The target is N-alpha-acetyltransferase 15, NatA auxiliary subunit-like, from Bilateria; the sequence shown may be only one of its domains.

Target sequence: MPSSKPLPPKENALFKRILKCYEQKQYKNGLKFAKQILSNPKYTEHGETLAMKGLTLNCLGRKEEAYEYVRRGLRNDLKSHVCWHVYGLLQRSDKKYDEAIKCYRNALKWEKDNIQILRDLSLLQIQMRDLEGYRDTRYQLLMLRPTQRASWIGYAMSFHLLEEYKNALNILDTFLEQQVNIIFFYRFSN

Starting binder, a nanobody numbered sequentially along the chain: QVQLVESGGGLVQAGGSLRLSCAASERIDSFPIMGWFRQAPGKEREFVAAIYKVGGGTDYADSVKGRFTISRDNNKNTISLQMNSLKPEDTAVYYCAALQTVIVRGRKRREMHWGQGTQVTVSS

A model of the two together, with the target as the first chain:
């Protein structure tokens, strides 16, 4: 089986449209763009396109087909965070939470600071009551997006769930201090 | 007394680049926010870029996004502003700024500290 091949500009633009269609829940259009890439004999085995096609099929309720495409995509591109993340999403939709977490961790091995994968991981850690793992994941999310309110609240919640209430309050106090500091700093611009 | 000293200003042609640096007399990891403002002749001072202590988050004015990059070097105790694709509209005195938070008699006090500024002139 050939390893993954980089897409030239035309096919890469189609791939980005698949991603956009998935985000906008335009699943039938996403399948059309995937077909345009996969109909080219040079790219019929493009791993990330196969994975995204499978993810889209899963959202349309075609689960067996979805798994076939995602496994084929992953076999063709074992170092793709996209392929691993998608496989994890399928496992999550089947309520195989342990397997989904393994897939997300593999995806993060290849793209360590991927925000969406970290968010998906944190939600499963709550589902499985892995509260220490949740705190570690929320810390990483805070360091990646320290200006976002949700990052601070999520990290504080991780301490609250561990019954470490003083630590949770300290995180919230730090956030409030930063908000006041930001307001003060920008007053000097007219 | 906090002192900030800018360097790297000068004259450059449009499309060129400059790198500003700001050295601080105190450890820069003690400032919740540091950044750059600029003031062109006859205009109000305006925000350019900021870098936050926690996580190294950054923010930019819309007019400089994609062209300017703020960075921090804790070992040299400096912040820097890499300015690319410079335009005549970027001509201004650039000021390094640092927010300090101290506790005085149990009350929190915030002060902005400023450098003396460095001139950047972009010729067409």

Every structure and every change in binding described here was computed from models, and none of it has yet been tested by experiment.

The first candidate carried two mutations, G55L in CDR2 and L99E in CDR3. The binder with this pair was predicted to bind the target more avidly than the parent, here the starting nanobody. G55 had only grazed the target's M143 and P146, whereas L55 reached L142, M143, P146 and W152. E99 stayed against N181 and F184, the same target residues that L99 had met. The new leucine probably helped by giving a mostly apolar patch an apolar side chain to rest on, although the two mutations were not separated. Both were carried forward into the new parent.

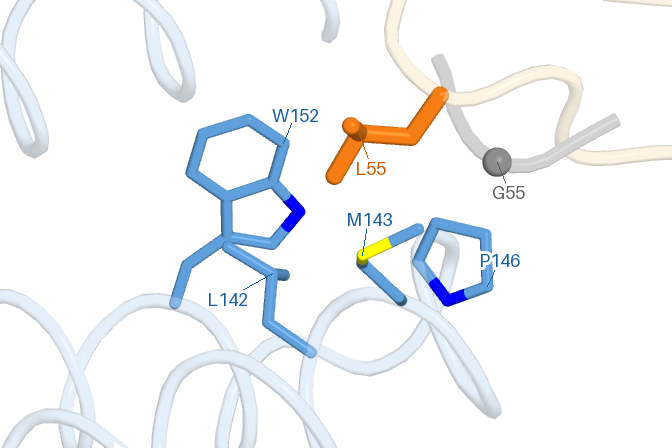
G55L, with the old side chain in gray, the new one in orange and the target's L142, M143, P146 and W152 in blue. Only one of the repeated predictions is pictured each time, with dashes for its possible hydrogen bonds; the discussion ignores those that don't recur across predictions.

The second candidate changed two CDR2 residues, Y52A and D59T. With these mutations considered, binding was expected to stay about level with the parent. In the parent, Y52 lay against the target's T147 and I182 and hydrogen-bonded to Y186, and D59 hydrogen-bonded to Y186 as well. A52 kept only a slight touch on Q178, and T59 only slight touches on T147 and Y186. Losing both hydrogen bonds cost little in the prediction, so they may have contributed little to binding. The parent stayed as it was.

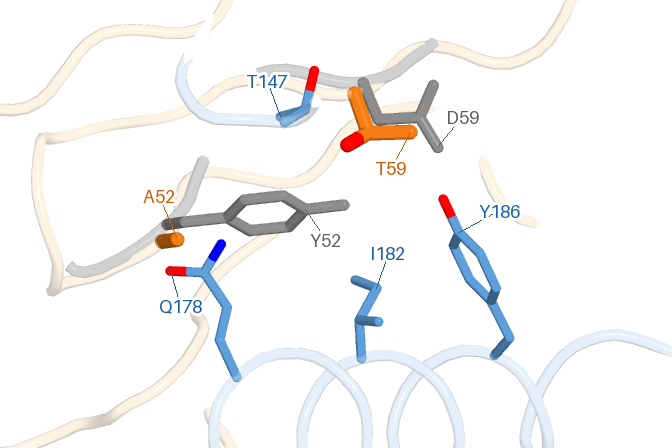
Y52A and D59T, shown with the target's T147, Q178, I182 and Y186.

The third candidate combined P32D in CDR1, G57H and D59G in CDR2, and K108R in CDR3. For this variant the predicted affinity showed a large loss, and the parent was kept. P32 had rested on the target's N181, G57 had lightly met P146 and T147, D59 had hydrogen-bonded to Y186, and K108 had formed a salt bridge with E177. The model could not place the variant reliably, so there are no new contacts to compare. One possible reason is that G57H put a bulky ring where there had been no side chain. K108R at least preserved the positive charge.

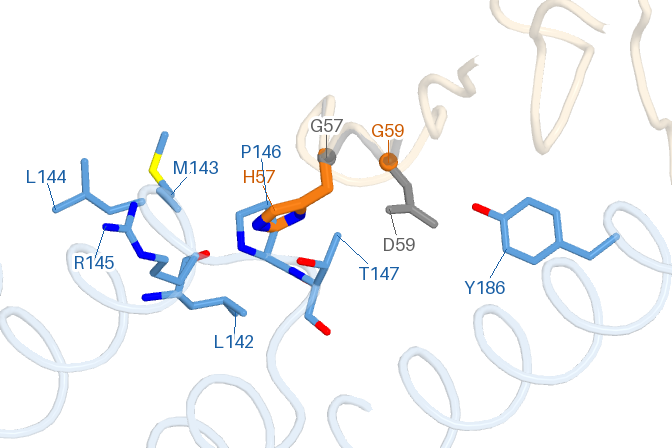
G57H and D59G, with the variant laid onto the earlier design's pose, near the target's L142, M143, L144, R145, P146, T147 and Y186.

The fourth candidate held I33V in CDR1, T58Y in CDR2, and E99Q and R110F in CDR3. With these four adopted, the binder was predicted to bind the target far more loosely, so the parent remained. In the parent, I33 sat against the target's N181, I182 and F185, T58 just reached T147, and E99 met N181 and F184. R110 did the most: a salt bridge with E177, a hydrogen bond to N181, and contact with V180 and F184. No dependable arrangement emerged for the variant. R110F removed the positive charge facing E177, which may explain part of the loss.

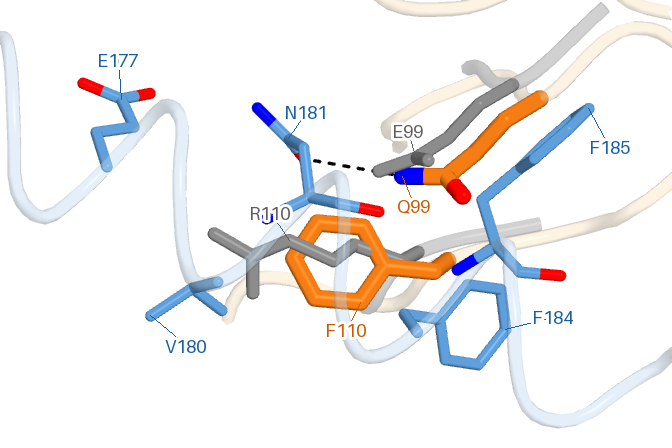
R110F and E99Q, shown with the target's E177, V180, N181, F184 and F185.

The fifth candidate brought Y52S and L55T in CDR2 together with E99Y and T101L in CDR3. The binder with these mutations was predicted to bind the target far less avidly than the parent, which was retained. Y52 had contacted the target's T147, I182 and Y186, L55 had covered L142, M143, P146 and W152, E99 had met N181 and F184, and T101 had brushed N181. The variant's pose was too uncertain to read. L55T may have hurt, since threonine is smaller and more polar than the leucine that had filled the apolar patch.

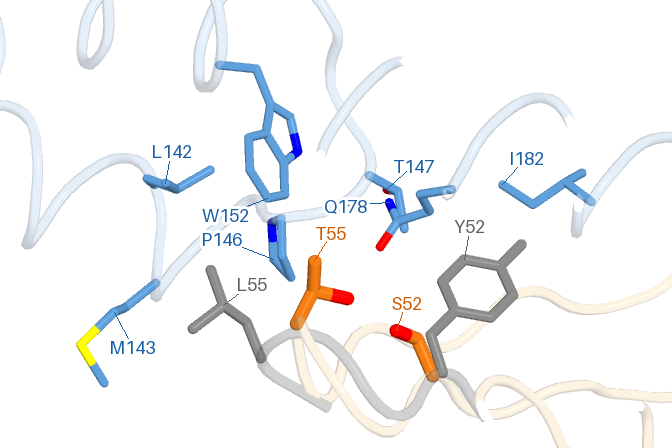
L55T and Y52S, with the variant laid onto the earlier design's pose, near the target's L142, M143, P146, T147, W152, Q178 and I182.

The sixth candidate contained M34F in CDR1 and A50W, L55R and D59L in CDR2. Binding was expected to decrease greatly relative to the parent, and none of the four was kept. M34 had made slight contact with the target's F185, A50 had lain directly against F185, L55 had occupied the patch around L142, M143, P146 and W152, and D59 had hydrogen-bonded to Y186. Again the model settled on no trustworthy placement. L55R set a positive charge among largely apolar target residues, a plausible reason for the drop, but the other three cannot be cleared.

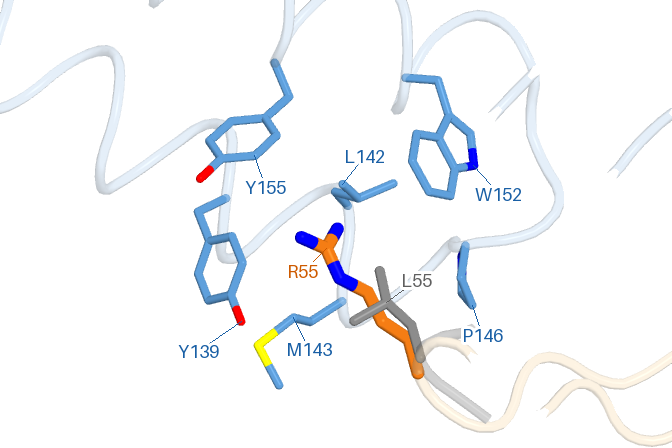
L55R, with the variant laid onto the earlier design's pose, near the target's Y139, L142, M143, P146, W152 and Y155.

The seventh candidate joined P32N in CDR1, Y52M and D59M in CDR2, and Q100E in CDR3. For this variant the predicted affinity showed a gain, and all four mutations entered the new parent. N32 kept the contact with the target's N181 that P32 had made. M52 lay against T147, Q178 and I182, and M59 against I182 and Y186; both hydrogen bonds to Y186 were gone. Position 100 had no steady contact before or after. Unchanged E99 gained a hydrogen bond to the backbone of F185. The methionines may have helped by adding apolar contact near I182, but the four were never tested apart.

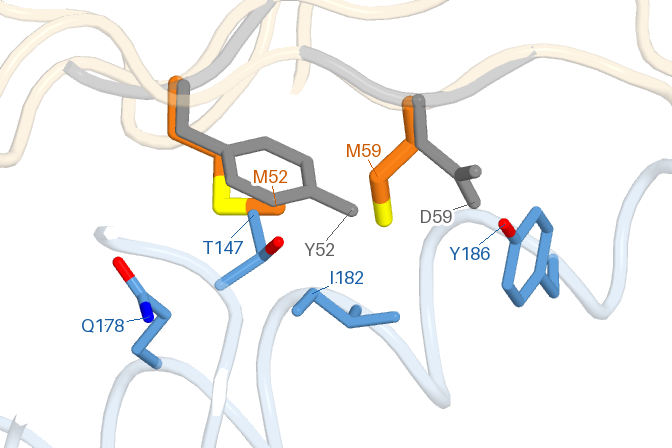
Y52M and D59M, shown with the target's T147, Q178, I182 and Y186.

The eighth candidate carried M52F and L55G in CDR2 with E99L and E111Y in CDR3. With these mutations adopted, the binder was predicted to bind the target far more loosely, and the parent stood. F52 kept T147 and I182 but gave up Q178. G55 merely skimmed M143 and P146, where L55 had covered L142, P146 and W152. L99 still met N181, F184 and F185 but lost the hydrogen bond to the backbone of F185. Y111 lost the faint touch on F184 that E111 had made. Part of the drop may come from E99L, because leucine's side chain cannot hydrogen-bond.

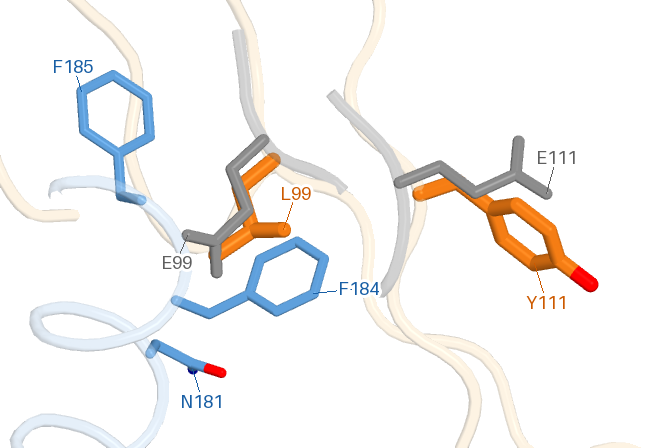
E99L and E111Y, shown with the target's N181, F184 and F185.

The ninth candidate included M52F and M59D in CDR2, and E99L and R110Y in CDR3. The binder with this set was predicted to bind the target far less avidly than the parent, which was left unchanged. F52 again lost Q178. D59 regained a hydrogen bond to the target's Y186 but gave up I182. L99 lost F184 and the bond to the backbone of F185, while Y110 kept V180 and F184 but not the hydrogen bond to N181. Losing polar links at both CDR3 positions may account for some of the drop.

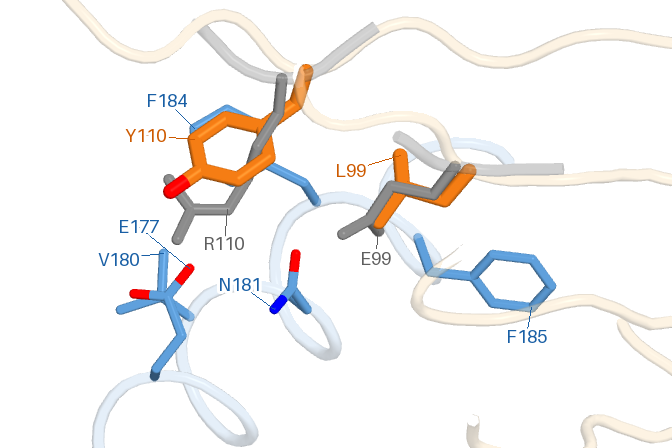
R110Y and E99L, shown with the target's E177, V180, N181, F184 and F185.

The tenth candidate had D29S in CDR1, M52A and M59D in CDR2, and E99L in CDR3. Binding was expected to decrease greatly relative to the parent, so the parent was kept. Position 29 had no steady target contact with either residue. A52 retained only a faint touch on the target's Q178, D59 exchanged I182 for a hydrogen bond to Y186, and L99 kept its neighbors N181, F184 and F185 without the hydrogen bond to the F185 backbone. The loss of apolar contact at 52 and 59 may have added to the effect of E99L.

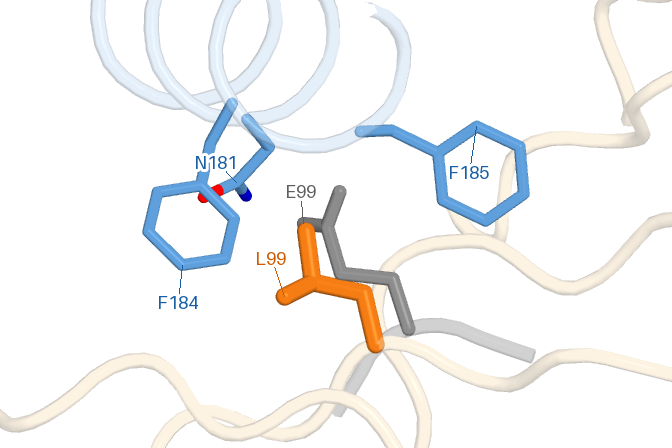
E99L, shown with the target's N181, F184 and F185.

The eleventh candidate combined I33T in CDR1, L55D and T58K in CDR2, and E99R in CDR3. For this variant the predicted affinity showed a large loss, and the parent continued. I33 had sat against the target's N181, I182 and F185, L55 against L142, P146 and W152, and T58 had only grazed T147. E99 had met N181, F184 and F185 and bonded to the F185 backbone. The variant had no reliable pose. L55D, like L55R earlier, put a charge into the apolar patch, which may be one cause.

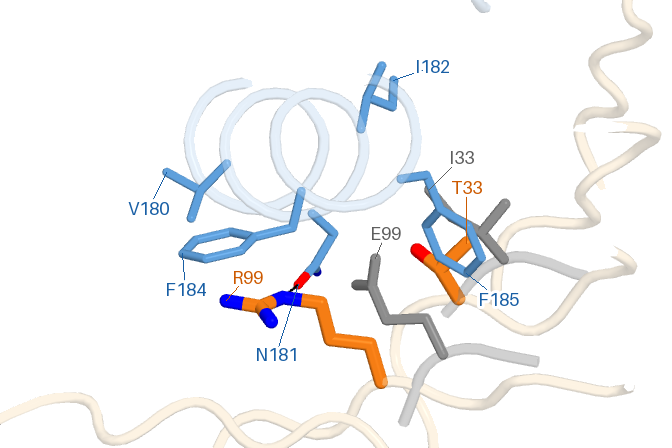
E99R and I33T, shown with the target's V180, N181, I182, F184 and F185.

The twelfth candidate held N32P in CDR1, M52Y and M59D in CDR2, and E99L in CDR3, returning all four positions to their starting residues. With these adopted, the binder was predicted to bind the target more loosely, though this was a plain loss and not a large one. The parent stayed. P32 still met the target's N181, and Y52 and D59 recovered their hydrogen bonds to Y186. K108 also gained contact with E177. L99, however, lost F185 and the hydrogen bond to its backbone. The bonds to Y186 apparently did not make up for what was lost.

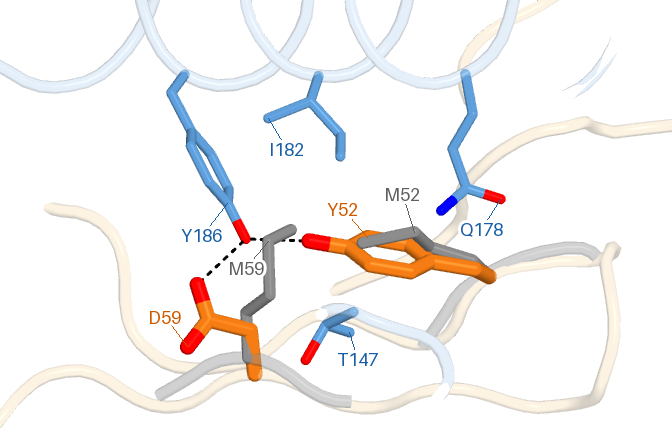
M52Y and M59D, shown with the target's T147, Q178, I182 and Y186.

The thirteenth candidate brought together G35V in CDR1, L55Y in CDR2, and E99Q and R110Y in CDR3. The binder with these mutations was predicted to bind the target far less avidly than the parent, which was retained. G35 had touched the target's F185 only lightly, L55 had covered L142, P146 and W152, E99 had contacted N181, F184 and F185, and R110 had hydrogen-bonded to N181 beside V180 and F184. The model gave no firm placement for the variant. E99Q and R110Y each removed a charge from CDR3, which may have contributed.

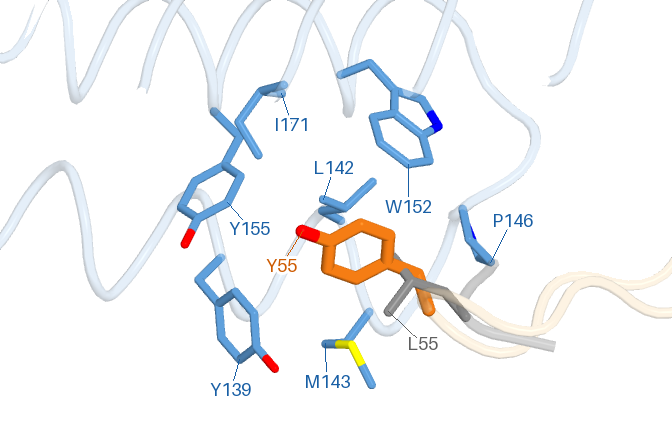
L55Y, shown with the target's Y139, L142, M143, P146, W152, Y155 and I171.

The fourteenth candidate contained I33V and G35F in CDR1, L55H in CDR2, and R110S in CDR3. Binding was expected to decrease greatly relative to the parent, and nothing was carried forward. I33 had lain against the target's N181, I182 and F185, G35 had just met F185, L55 had filled the patch at L142, P146 and W152, and R110 had contacted V180, F184 and N181. The variant could not be positioned with confidence. R110S replaced a long, charged side chain with a short, neutral one, a likely contributor among several.

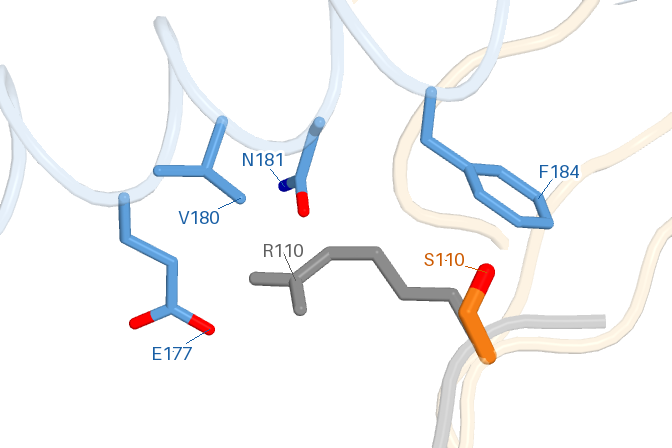
R110S, with the variant laid onto the earlier design's pose, near the target's E177, V180, N181 and F184.

The fifteenth candidate joined L55Y and M59D in CDR2 with A97G and M112F in CDR3. For this variant the predicted affinity showed a large loss, and the parent was kept. Y55 made ample contact with the target's Y139, L142, M143 and W152, D59 swapped I182 for a hydrogen bond to Y186, G97 weakened the contact with F185, and F112 kept F185 and F188. Elsewhere, framework E44 lost N190, and framework R45 lost its hydrogen bonds to the backbones of F188 and N190. Those lost bonds may explain much of the drop, but the contacts don't show which mutation disturbed them.

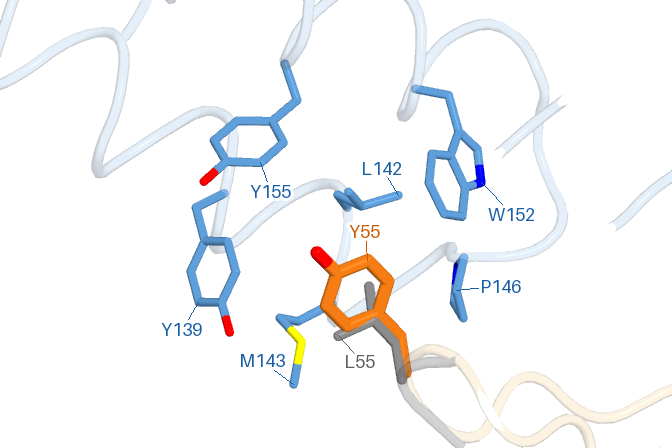
L55Y, shown with the target's Y139, L142, M143, P146, W152 and Y155.

The sixteenth candidate carried D29S in CDR1 with V54N, L55F and G56D in CDR2. With these adopted, the binder was predicted to bind the target more tightly, and all four joined the new parent. N54 kept V54's contact with the target's W152 and added a hydrogen bond to Q178. F55 met Y139, L142, M143 and P146, giving up W152 but gaining Y139. Positions 29 and 56 had no steady contact before or after, and M52 lost T147. The gain may reflect the new polar link at 54 and the aromatic ring at 55, though their shares are unknown.

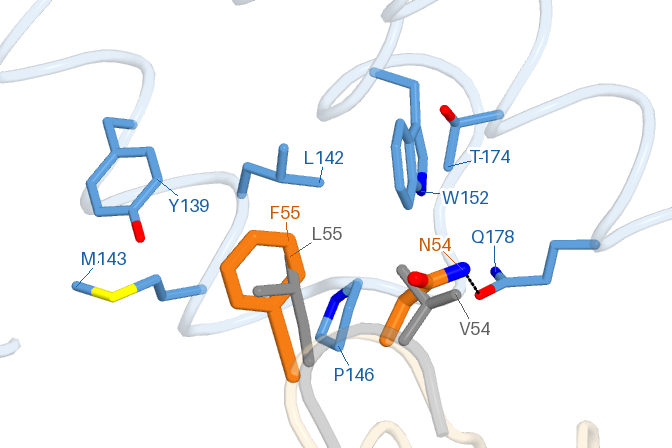
L55F and V54N, shown with the target's Y139, L142, M143, P146, W152, T174 and Q178.

The seventeenth candidate included N32E in CDR1, A50I and N54D in CDR2, and R110N in CDR3. The binder with this set was predicted to bind the target far less avidly than the parent, which remained in place. N32 had rested on the target's N181, A50 on F185, and N54 on W152 with a hydrogen bond to Q178. R110 had made a salt bridge with E177, a hydrogen bond to N181, and contact with V180 and F184. No credible pose was found. R110N gave up the positive charge opposite E177, a probable part of the loss.

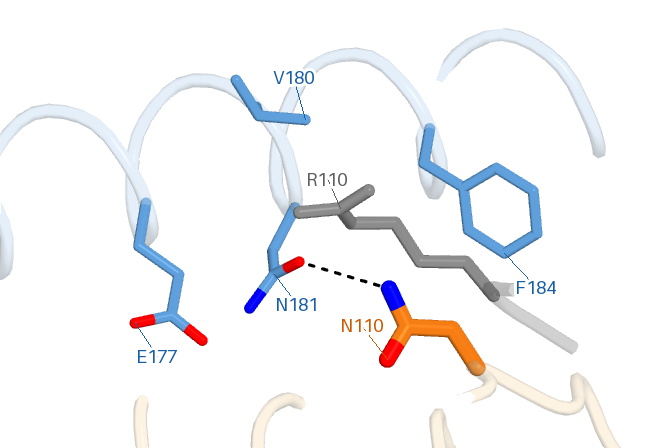
R110N, shown with the target's E177, V180, N181 and F184.

The overall best was therefore the sixteenth candidate, predicted to bind far better than the starting nanobody. It differs from the start by D29S, P32N, Y52M, V54N, G55F, G56D, D59M, L99E and Q100E.

Final binder sequence: QVQLVESGGGLVQAGGSLRLSCAASERISSFNIMGWFRQAPGKEREFVAAIMKNFDGTMYADSVKGRFTISRDNNKNTISLQMNSLKPEDTAVYYCAAEETVIVRGRKRREMHWGQGTQVTVSS

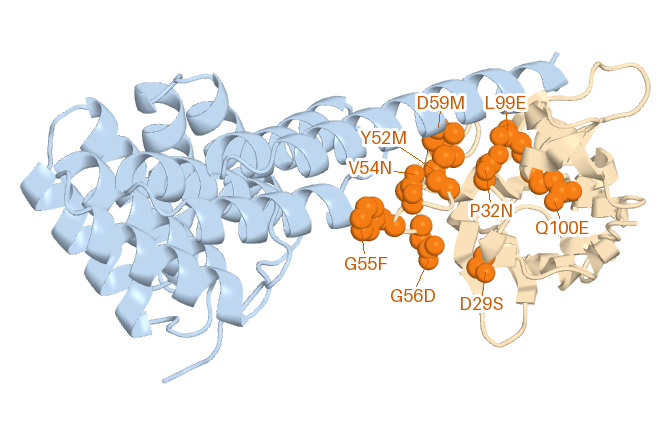
The whole final complex, with the target in pale blue, the binder in pale orange and the side chains that differ from the start as orange spheres.

The predictions favor a binder that gives this target a broad apolar surface with a few well-placed polar groups. Position 55 faces the patch formed by Y139, L142, M143, P146 and W152 and favors a large apolar side chain: leucine and then phenylalanine arrived with gains, while threonine, arginine, aspartate, histidine, glycine and tyrosine all came in losing sets. Nearby, N54 can reach both W152 and Q178.

Along the helix from E177 to F188, R110 is worth keeping for its charge and its reach to E177 and N181; phenylalanine, tyrosine, serine and asparagine each appeared only in large losses. Glutamate suits position 99, where it can bond to the F185 backbone, and every later replacement came with a loss. I33, A50, A97 and M112 meet F185, and changes there never accompanied a gain, so a small residue at 50 and apolar ones at 33 and 112 are the cautious choice. Positions 52 and 59 are more forgiving: methionine came with a gain at both, yet alanine and threonine once left binding level. Framework residues F37, E44, R45, F47 and W114 hold the target's end, from F185 to N190, and are best left undisturbed.

What to avoid, then, is charge at 55, loss of charge at 110, and added bulk at 35 or 50. Because mutations were always tested in groups, each of these lessons is a strong suspicion, not a proven effect.